# Fitting a helical minibinder to a bacterial DUF2279 protein

The target, a bacterial DUF2279 domain-containing protein: MDGWFGADKMKHFFLSAFIQSMAYSSARAAGASHDGAFVSATAATVGFGVGREIYDGRVKRAFSYKDLVWDGAGLAAGMVLVNNARR

The starting design, an 88-residue minibinder: NHLAFLLDLLGDMVEAVEIVAAADDNPGISSEELKAAVISNKEKMLSKVDSEIKYLEENGDDEDSKDFIEMLKEIADFLRLLIKILKN

Here is the predicted structure of the unmutated complex.
């Protein structure tokens, strides 16, 4: 049964937080404004998360809407990291 | 273990955004210095991730290790992409 908690869910959470924070810092280093980098990093994180779930659903037949929820939680964590560092 | 490694990477993720914040607060930091620092942070992370993948491939052959290796490879691929973009 696809549970709400487990190692697989932690993977989705961590990857989303990782993509958000790394895409943001790289975009800023490339010259983007805070807003441009934030929006771009968010788009990348959402794209990877949705793309991964589409791939899992079509190819691995392992789609889980709970994984998308954890992708969103990880995105939020990445956003917090970005905003807290600006202090 | 796997969690300890991820917590170490989390520290580097925080460092990456702190480098940017420090540059925002200090107009004396040039764009080239910012880029170099962000590249260096990501190269450090990539080195750690590649080393962990190699270690797990040589010493871990259970299903948990295989799943973690896949995750680490995704992380490494994304880091390589970002480094390539920044150096271009």
């Amino acid at each position: 049964m696809d549970g709400w908690f487990g190692a697989d869910k932690m993977k989705h959470f961590f990857l989303s937080a990782f993509i958000q924070s790394m895409a943001y810092s790289s975009a800023r280093a490339a010259g983007a404004s805070h807003d441009g980098a934030f929006v771009s990093a968010t788009a990348a994180t959402v794209g990877f998360g949705v793309g991964r779930e589409i791939y899992d659903g079509r190819v691995k037949r392992a789609f889980s809407y709970k994984d998308l929820v954890w992708d969103g939680a990880g995105l939020a964590a990445g956003m917090v990291l970005v905003n807290n560092a600006r202090r | 273990n796997h969690l300890a490694f991820l917590l170490d990477l989390l520290g580097d993720m925080v460092e990456a955004v702190e480098i940017v914040a420090a540059a925002d607060d200090n107009p004396g930091i040039s764009s080239e210095e910012l880029k170099a620092a962000v590249i260096s942070n990501k190269e450090k992370m990539l080195s750690k991730v590649d080393s962990e993948i190699k270690y797990l491939e040589e010493n871990g052959d259970d299903e948990d290790s295989k799943d973690f290796i896949e995750m680490l490879k995704e992380i490494a691929d994304f880091l390589r992409l970002l480094i390539k973009i920044l150096k271009n």

The site was a helical, largely nonpolar surface. Target residues F14, L15, F18, I19 and M22 formed its middle, with K11, F48 and R52 toward one end, S25, S26, R28 and A29 toward the other, and L81, V82 and A85 along one side. All three binder helices touched it.

Every structure and effect on binding described here was computed, not measured, and may be mistaken. Each mutant was made from, and compared with, the reference: the best design up to that point. Swaps always refer to binder residues.

## The nonpolar middle and its borders

The first mutant, L6F with F78Y, came out behind in the prediction. In helix 1, the new F6 rested on target F14 as leucine had. In helix 3, F78 had nestled among target F18, I19, M22 and F48; tyrosine gave up F48 and hydrogen-bonded to the backbone of target I19 and A23. Those bonds may not have repaid the cost of burying a hydroxyl, although the two swaps were not tested separately.

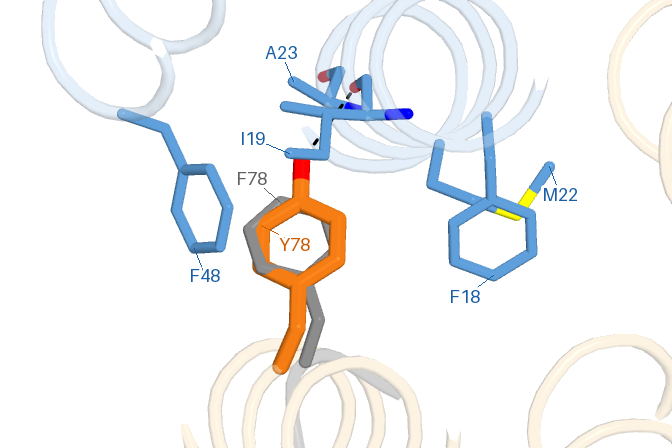
F78Y beside target F18, I19, M22, A23 and F48, with the old side chain in gray, the new one in orange and target residues in blue. Throughout, dashed lines are the polar contacts of just the one model drawn; the description keeps to bonds found in a majority of the models.

Combining V20Y, K42N and L86S was predicted to destabilize the complex severely. Binder Y20 hydrogen-bonded to target R28 but lost valine's packing on S25. In helix 2, the short N42 bonded to target S26, giving up lysine's contacts with M22 and S25. Binder L86 had covered target S26, A29 and A30, whereas serine only grazed S26. The mutant had traded nonpolar contact for hydrogen bonds, apparently a poor exchange here.

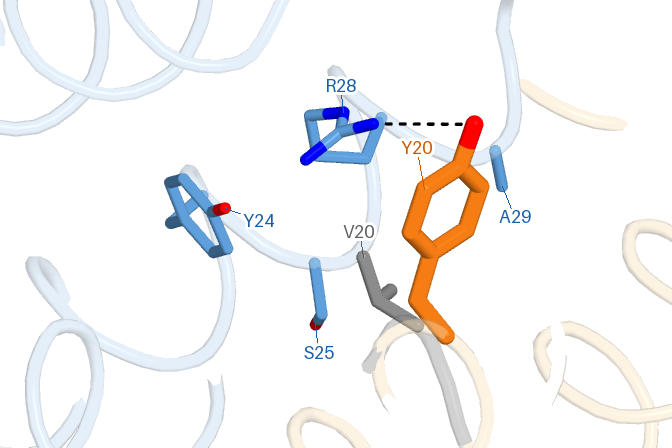
V20Y with target Y24, S25, R28 and A29.

With E18I, F78Y and L86E, the binder was less likely to bind, by the model. Position 18 hardly met the target in either form. Binder Y78 kept phenylalanine's partners this time and bonded to the backbone of target I19. Binder E86 bonded to target S26 but left A29 and A30, small nonpolar residues that probably suited leucine better than a carboxylate.

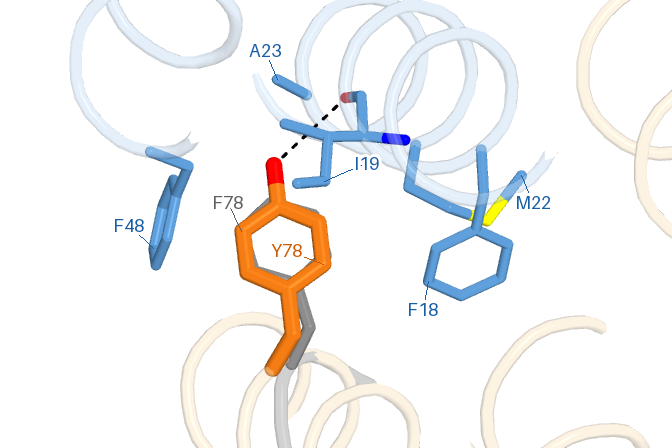
F78Y with target F18, I19, M22, A23 and F48.

The mutant carrying V17T, E70N and F78P also fell behind in the prediction. Binder T17 kept target V82 but lost A85, and position 70 had little contact to lose. Of the residues that had surrounded binder F78, proline reached only target I19. Proline also lacks the amide hydrogen that a helix needs, so this swap may have cost both packing and helical structure.

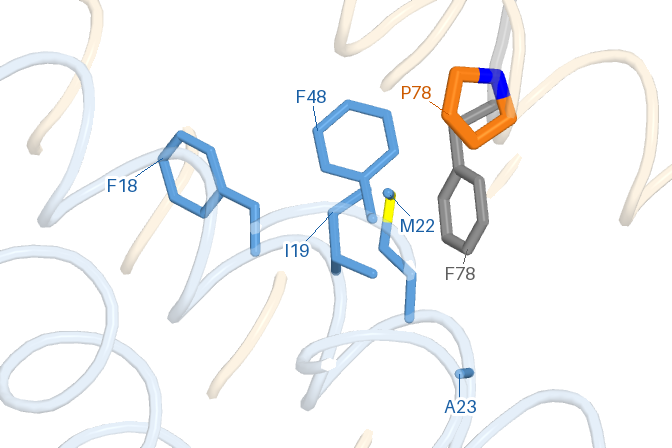
F78P with target F18, I19, M22, A23 and F48.

## Helix 2 and the flanking contacts

A pair of helix 2 swaps, L34F and V38F, left the binder far less likely to bind, by the model. Both original residues had rested on target A29. Binder F34 added target R28, and F38 shifted to S25 and S26. Meanwhile binder K42 lost its bond to target S25, and F78 and L82 lost target F48 and S26, respectively. The rings may have been too bulky for this close approach, prying neighboring contacts apart.

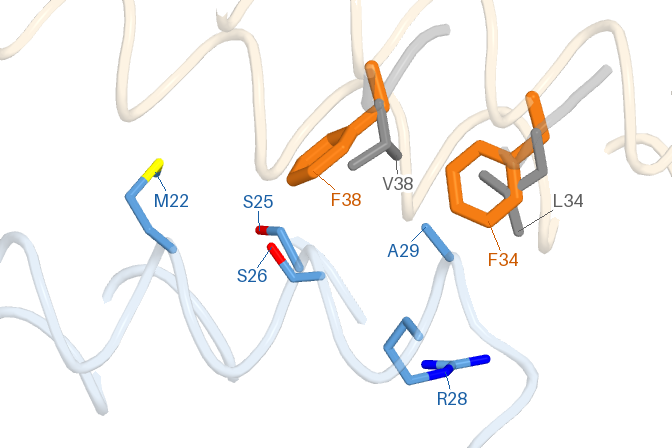
V38F and L34F with target M22, S25, S26, R28 and A29.

L6P, L10Y and V14Q together came out about level in the prediction, and the reference was retained. Binder P6 nearly lost touch with target F14, while Y10 and Q14 settled against target L81, which their predecessors had only brushed. The gains and the loss may have canceled.

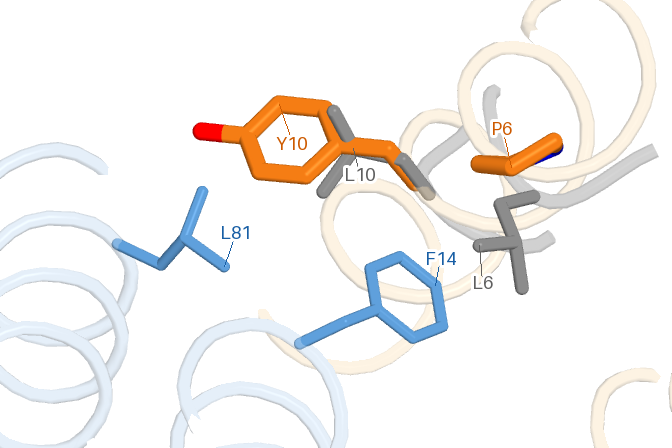
L10Y and L6P with target F14 and L81.

The swaps K35R, K42V and L86I were predicted to destabilize the complex. Position 35 stayed at the fringe of target A29. Binder V42 could not replace lysine's hydrogen bond to target S25 and scarcely reached M22, while I86 kept target S26 and A29 but lost A30. Both residues branch close to the backbone, and reduced reach was a plausible explanation.

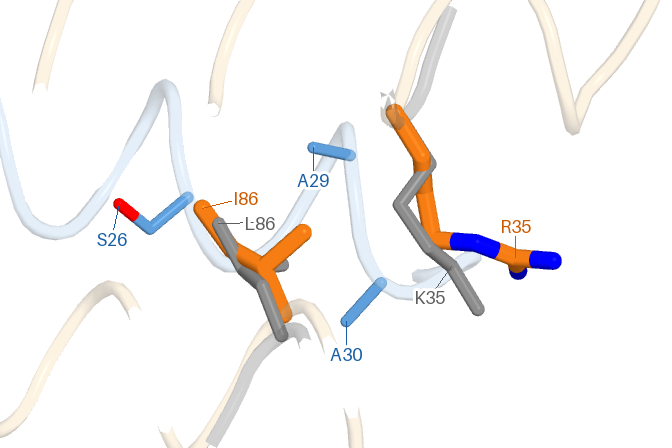
L86I and K35R with target S26, A29 and A30.

## Around the target's serines

Pairing M13E with D67I made no appreciable difference to predicted binding, so neither swap was kept. Binder M13 had lain across target F14, A17, F18 and M22. Glutamate instead packed on target S21 and M22 and hydrogen-bonded to S25 and the M22 backbone. In helix 3, I67 met target A7 and K11, where aspartate had made no lasting contact. Binder M71 and I75 both lost target F14, however, which may have offset these gains.

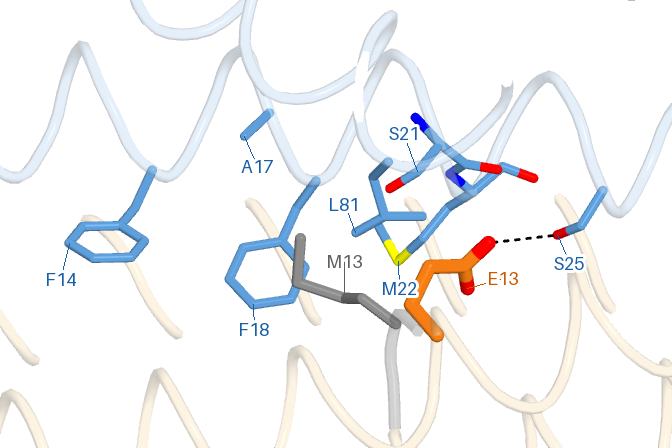
M13E with target F14, A17, F18, S21, M22, S25 and L81.

The mutant with M13E, V17L and K42Y came out ahead in the prediction and became the reference. Binder E13 made the same contacts as in the preceding mutant. Binder V17 had touched target V82 and A85; the longer leucine spanned S21, Y24, L81 and V82. Binder Y42 preserved lysine's bond to target S25, packed on S26 and bonded to the backbone of M22 and S26.

Helix 1 also found new contacts, with binder L3 and L7 on target F14 and L9 on F18. No swap could be credited alone, but together they seemed to suit the mixed surface, offering polar partners to target S25 and a nonpolar side chain to the patch beside it.

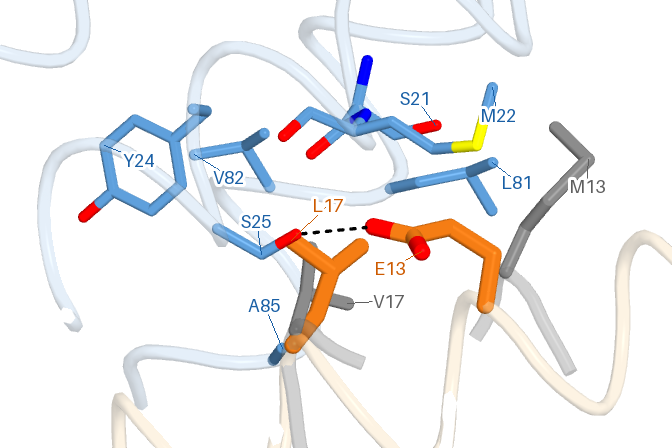
M13E and V17L with target S21, M22, Y24, S25, L81, V82 and A85.

## Helices 1 and 3 along the site

L6N combined with E74I was predicted to stabilize the complex, and both swaps were carried forward. Binder N6 still lay against target F14. Binder E74 had touched target L15 and formed a salt bridge with R52; isoleucine kept L15 and added F48. Target R52 now paired with binder E70, one helical turn away. The likely benefit was extra nonpolar packing with the charge still satisfied, though L6N may have contributed.

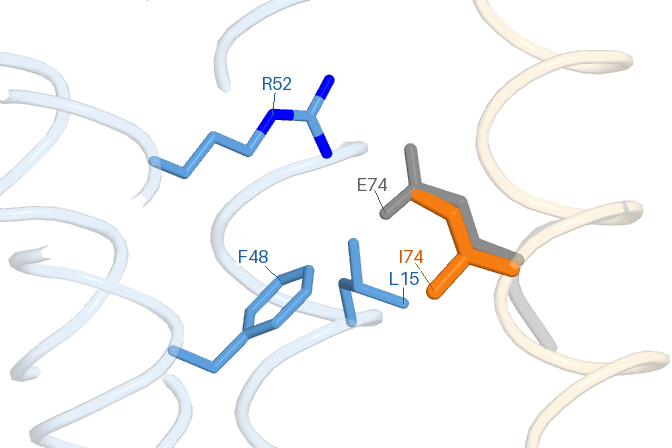
E74I with target L15, F48 and R52.

By the model, a mutant bearing N6L, L10F and E15Q was less likely to bind. Binder L6 touched target F14 as asparagine had, and position 15 remained off the interface. Binder F10 added target A17 to leucine's contacts with F18 and L81, while binder V14 lost L81. These modest changes did not clearly explain the result.

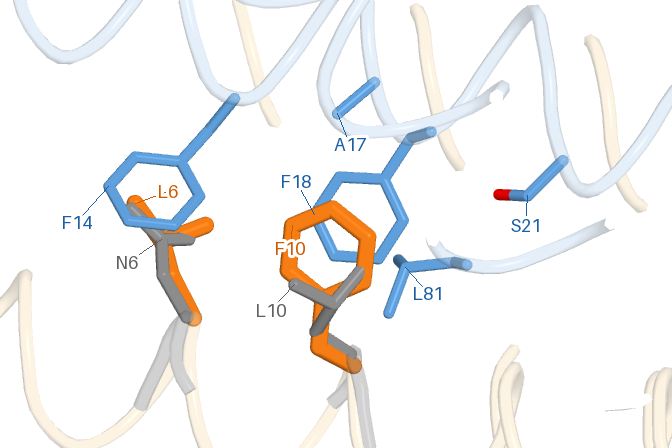
L10F and N6L with target F14, A17, F18, S21 and L81.

Introducing E13I and E70Y put the design behind in the prediction. Binder I13 packed on target F14, F18 and M22, giving up glutamate's hydrogen bonds, and binder L3 and L7 slipped off F14. Binder Y70 leaned on target R52, where glutamate had formed salt bridges with both K11 and R52. Added nonpolar surface apparently did not compensate for the lost polar pairings.

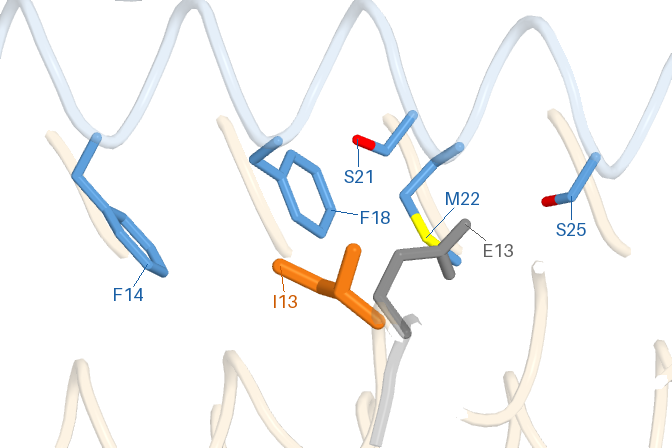
E13I with target F14, F18, S21, M22 and S25.

L9I, A21Y and L82V were jointly predicted to destabilize the complex. Binder I9 stayed on target F18. Binder A21 had touched only target R86, whereas tyrosine also packed on Y24 and A85 and hydrogen-bonded to Y24 and the V82 backbone. The shorter binder V82 lost target M22, however, and binder L7 and V14 lost target F14 and L81, respectively. Gains at the rim may have been outweighed by these losses.

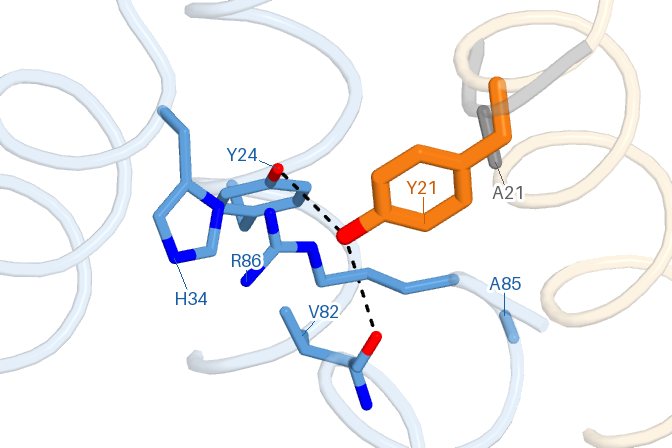
A21Y with target Y24, H34, V82, A85 and R86.

The swaps D67I and F68M made binding more likely, by the model, and this mutant became the reference. Binder D67 had by now formed a salt bridge with target K11; isoleucine replaced it with packing on A7, D8 and K11. It could plausibly use lysine's hydrocarbon stem while binder E70 served the charged tip. Position 68 had no steady target contact, but an effect within the binder could not be excluded. D67I had earlier been part of a mutant with no predicted gain, so any benefit probably depended on its surroundings.

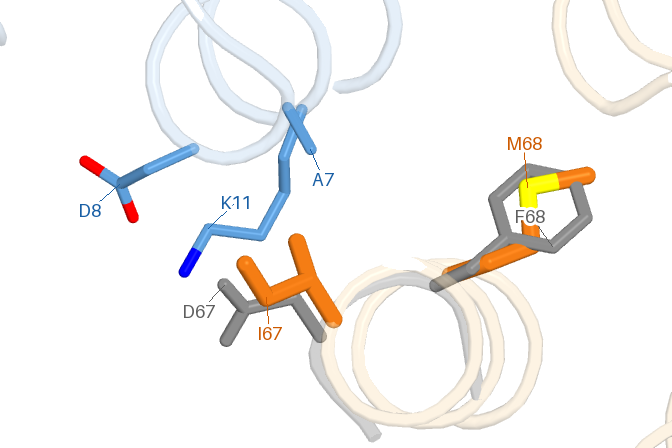
D67I and F68M with target A7, D8 and K11.

For Y42L, M71E and I74L together, the prediction was a less stable complex. Binder L42 lost tyrosine's hydrogen bonds and only skimmed target M22 and S26. Binder E71 gained a salt bridge with target R52 and L74 stayed on F48, but both lost target L15. Uncovering that leucine and removing the bonds around target S25 were both plausible costs.

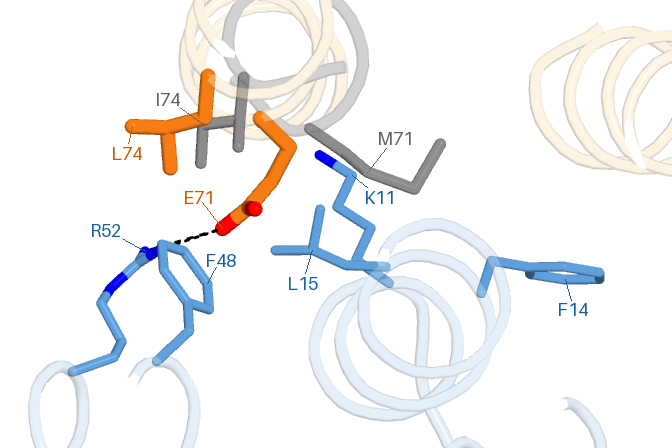
M71E and I74L with target K11, F14, L15, F48 and R52.

## The surface from target A29 to L81

L34A with M45Q left the predicted stability essentially unchanged, and the reference stood. Binder A34 no longer reached target A29, and position 45 only brushed target M22 with either side chain. These peripheral contacts seemed to contribute little.

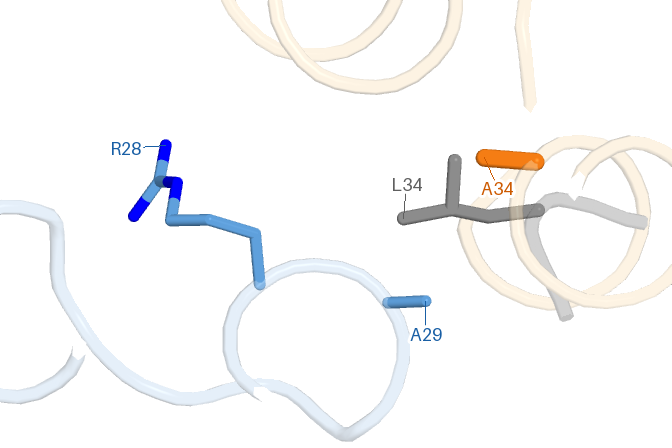
L34A with target R28 and A29.

The mutant with N6L and L17V came out far behind in the prediction. Binder L6 kept target F14 and added M10. Binder L17 had fitted among target S21, Y24, S25, L81 and V82, but valine touched only Y24 and A85. N6L had previously accompanied a smaller setback, so the shortened side chain at position 17 was the likelier cause, though it was not isolated.

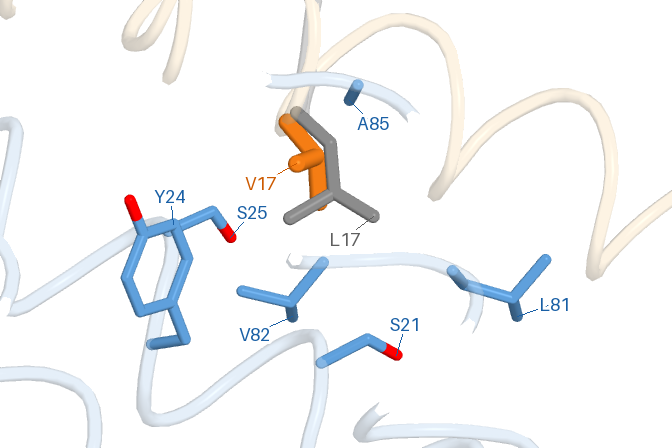
L17V with target S21, Y24, S25, L81, V82 and A85.

## What the target asks of a binder

The best design carried L6N, M13E, V17L, K42Y, D67I, F68M and E74I. It came out far ahead of the starting design in the prediction, with a confidently modelled interface.

Its sequence: NHLAFNLDLLGDEVEALEIVAAADDNPGISSEELKAAVISNYEKMLSKVDSEIKYLEENGDDEDSKIMIEMLKIIADFLRLLIKILKN

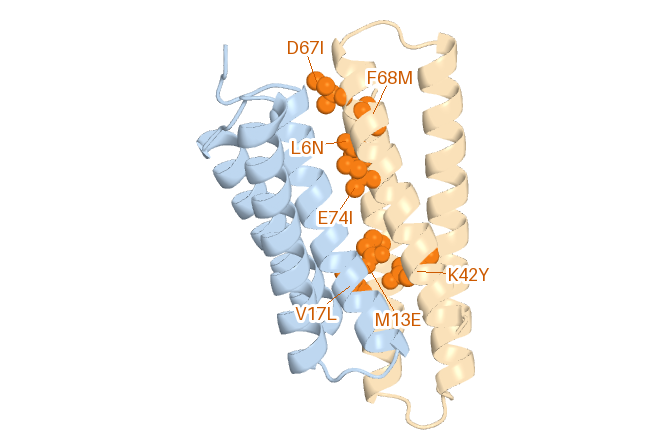
The final complex, with the target in pale blue, the binder in pale orange and side chains that differ from the start as orange spheres.

Because the swaps came in groups, preferences at single positions remained inferences. The predictions favored a nonpolar face on helix 3: binder I67 against target A7 and K11, M71, I74 and I75 around target L15, F78 against target I19 and M22, and leucines at 82 and 86 extending to target A30. On helix 1, they favored leucines covering target F14 and F18, and a leucine at 17 long enough to span target S21, Y24, L81 and V82.

Polar groups were favored where the target offered partners. Binder E13 and Y42 bonded to target S25 and the nearby backbone, and E70 paired with target K11 and R52. The salt bridge from binder D24 to target R28 was present at both start and finish, but was never tested by a swap.

The predictions argued against paired aromatic rings at binder positions 34 and 38, tyrosine or proline at 78, and polar residues at 86. They also disfavored mutants with short side chains at 17, 42 or 82. Extra hydrogen bonds or bulk were generally not worth giving up established packing.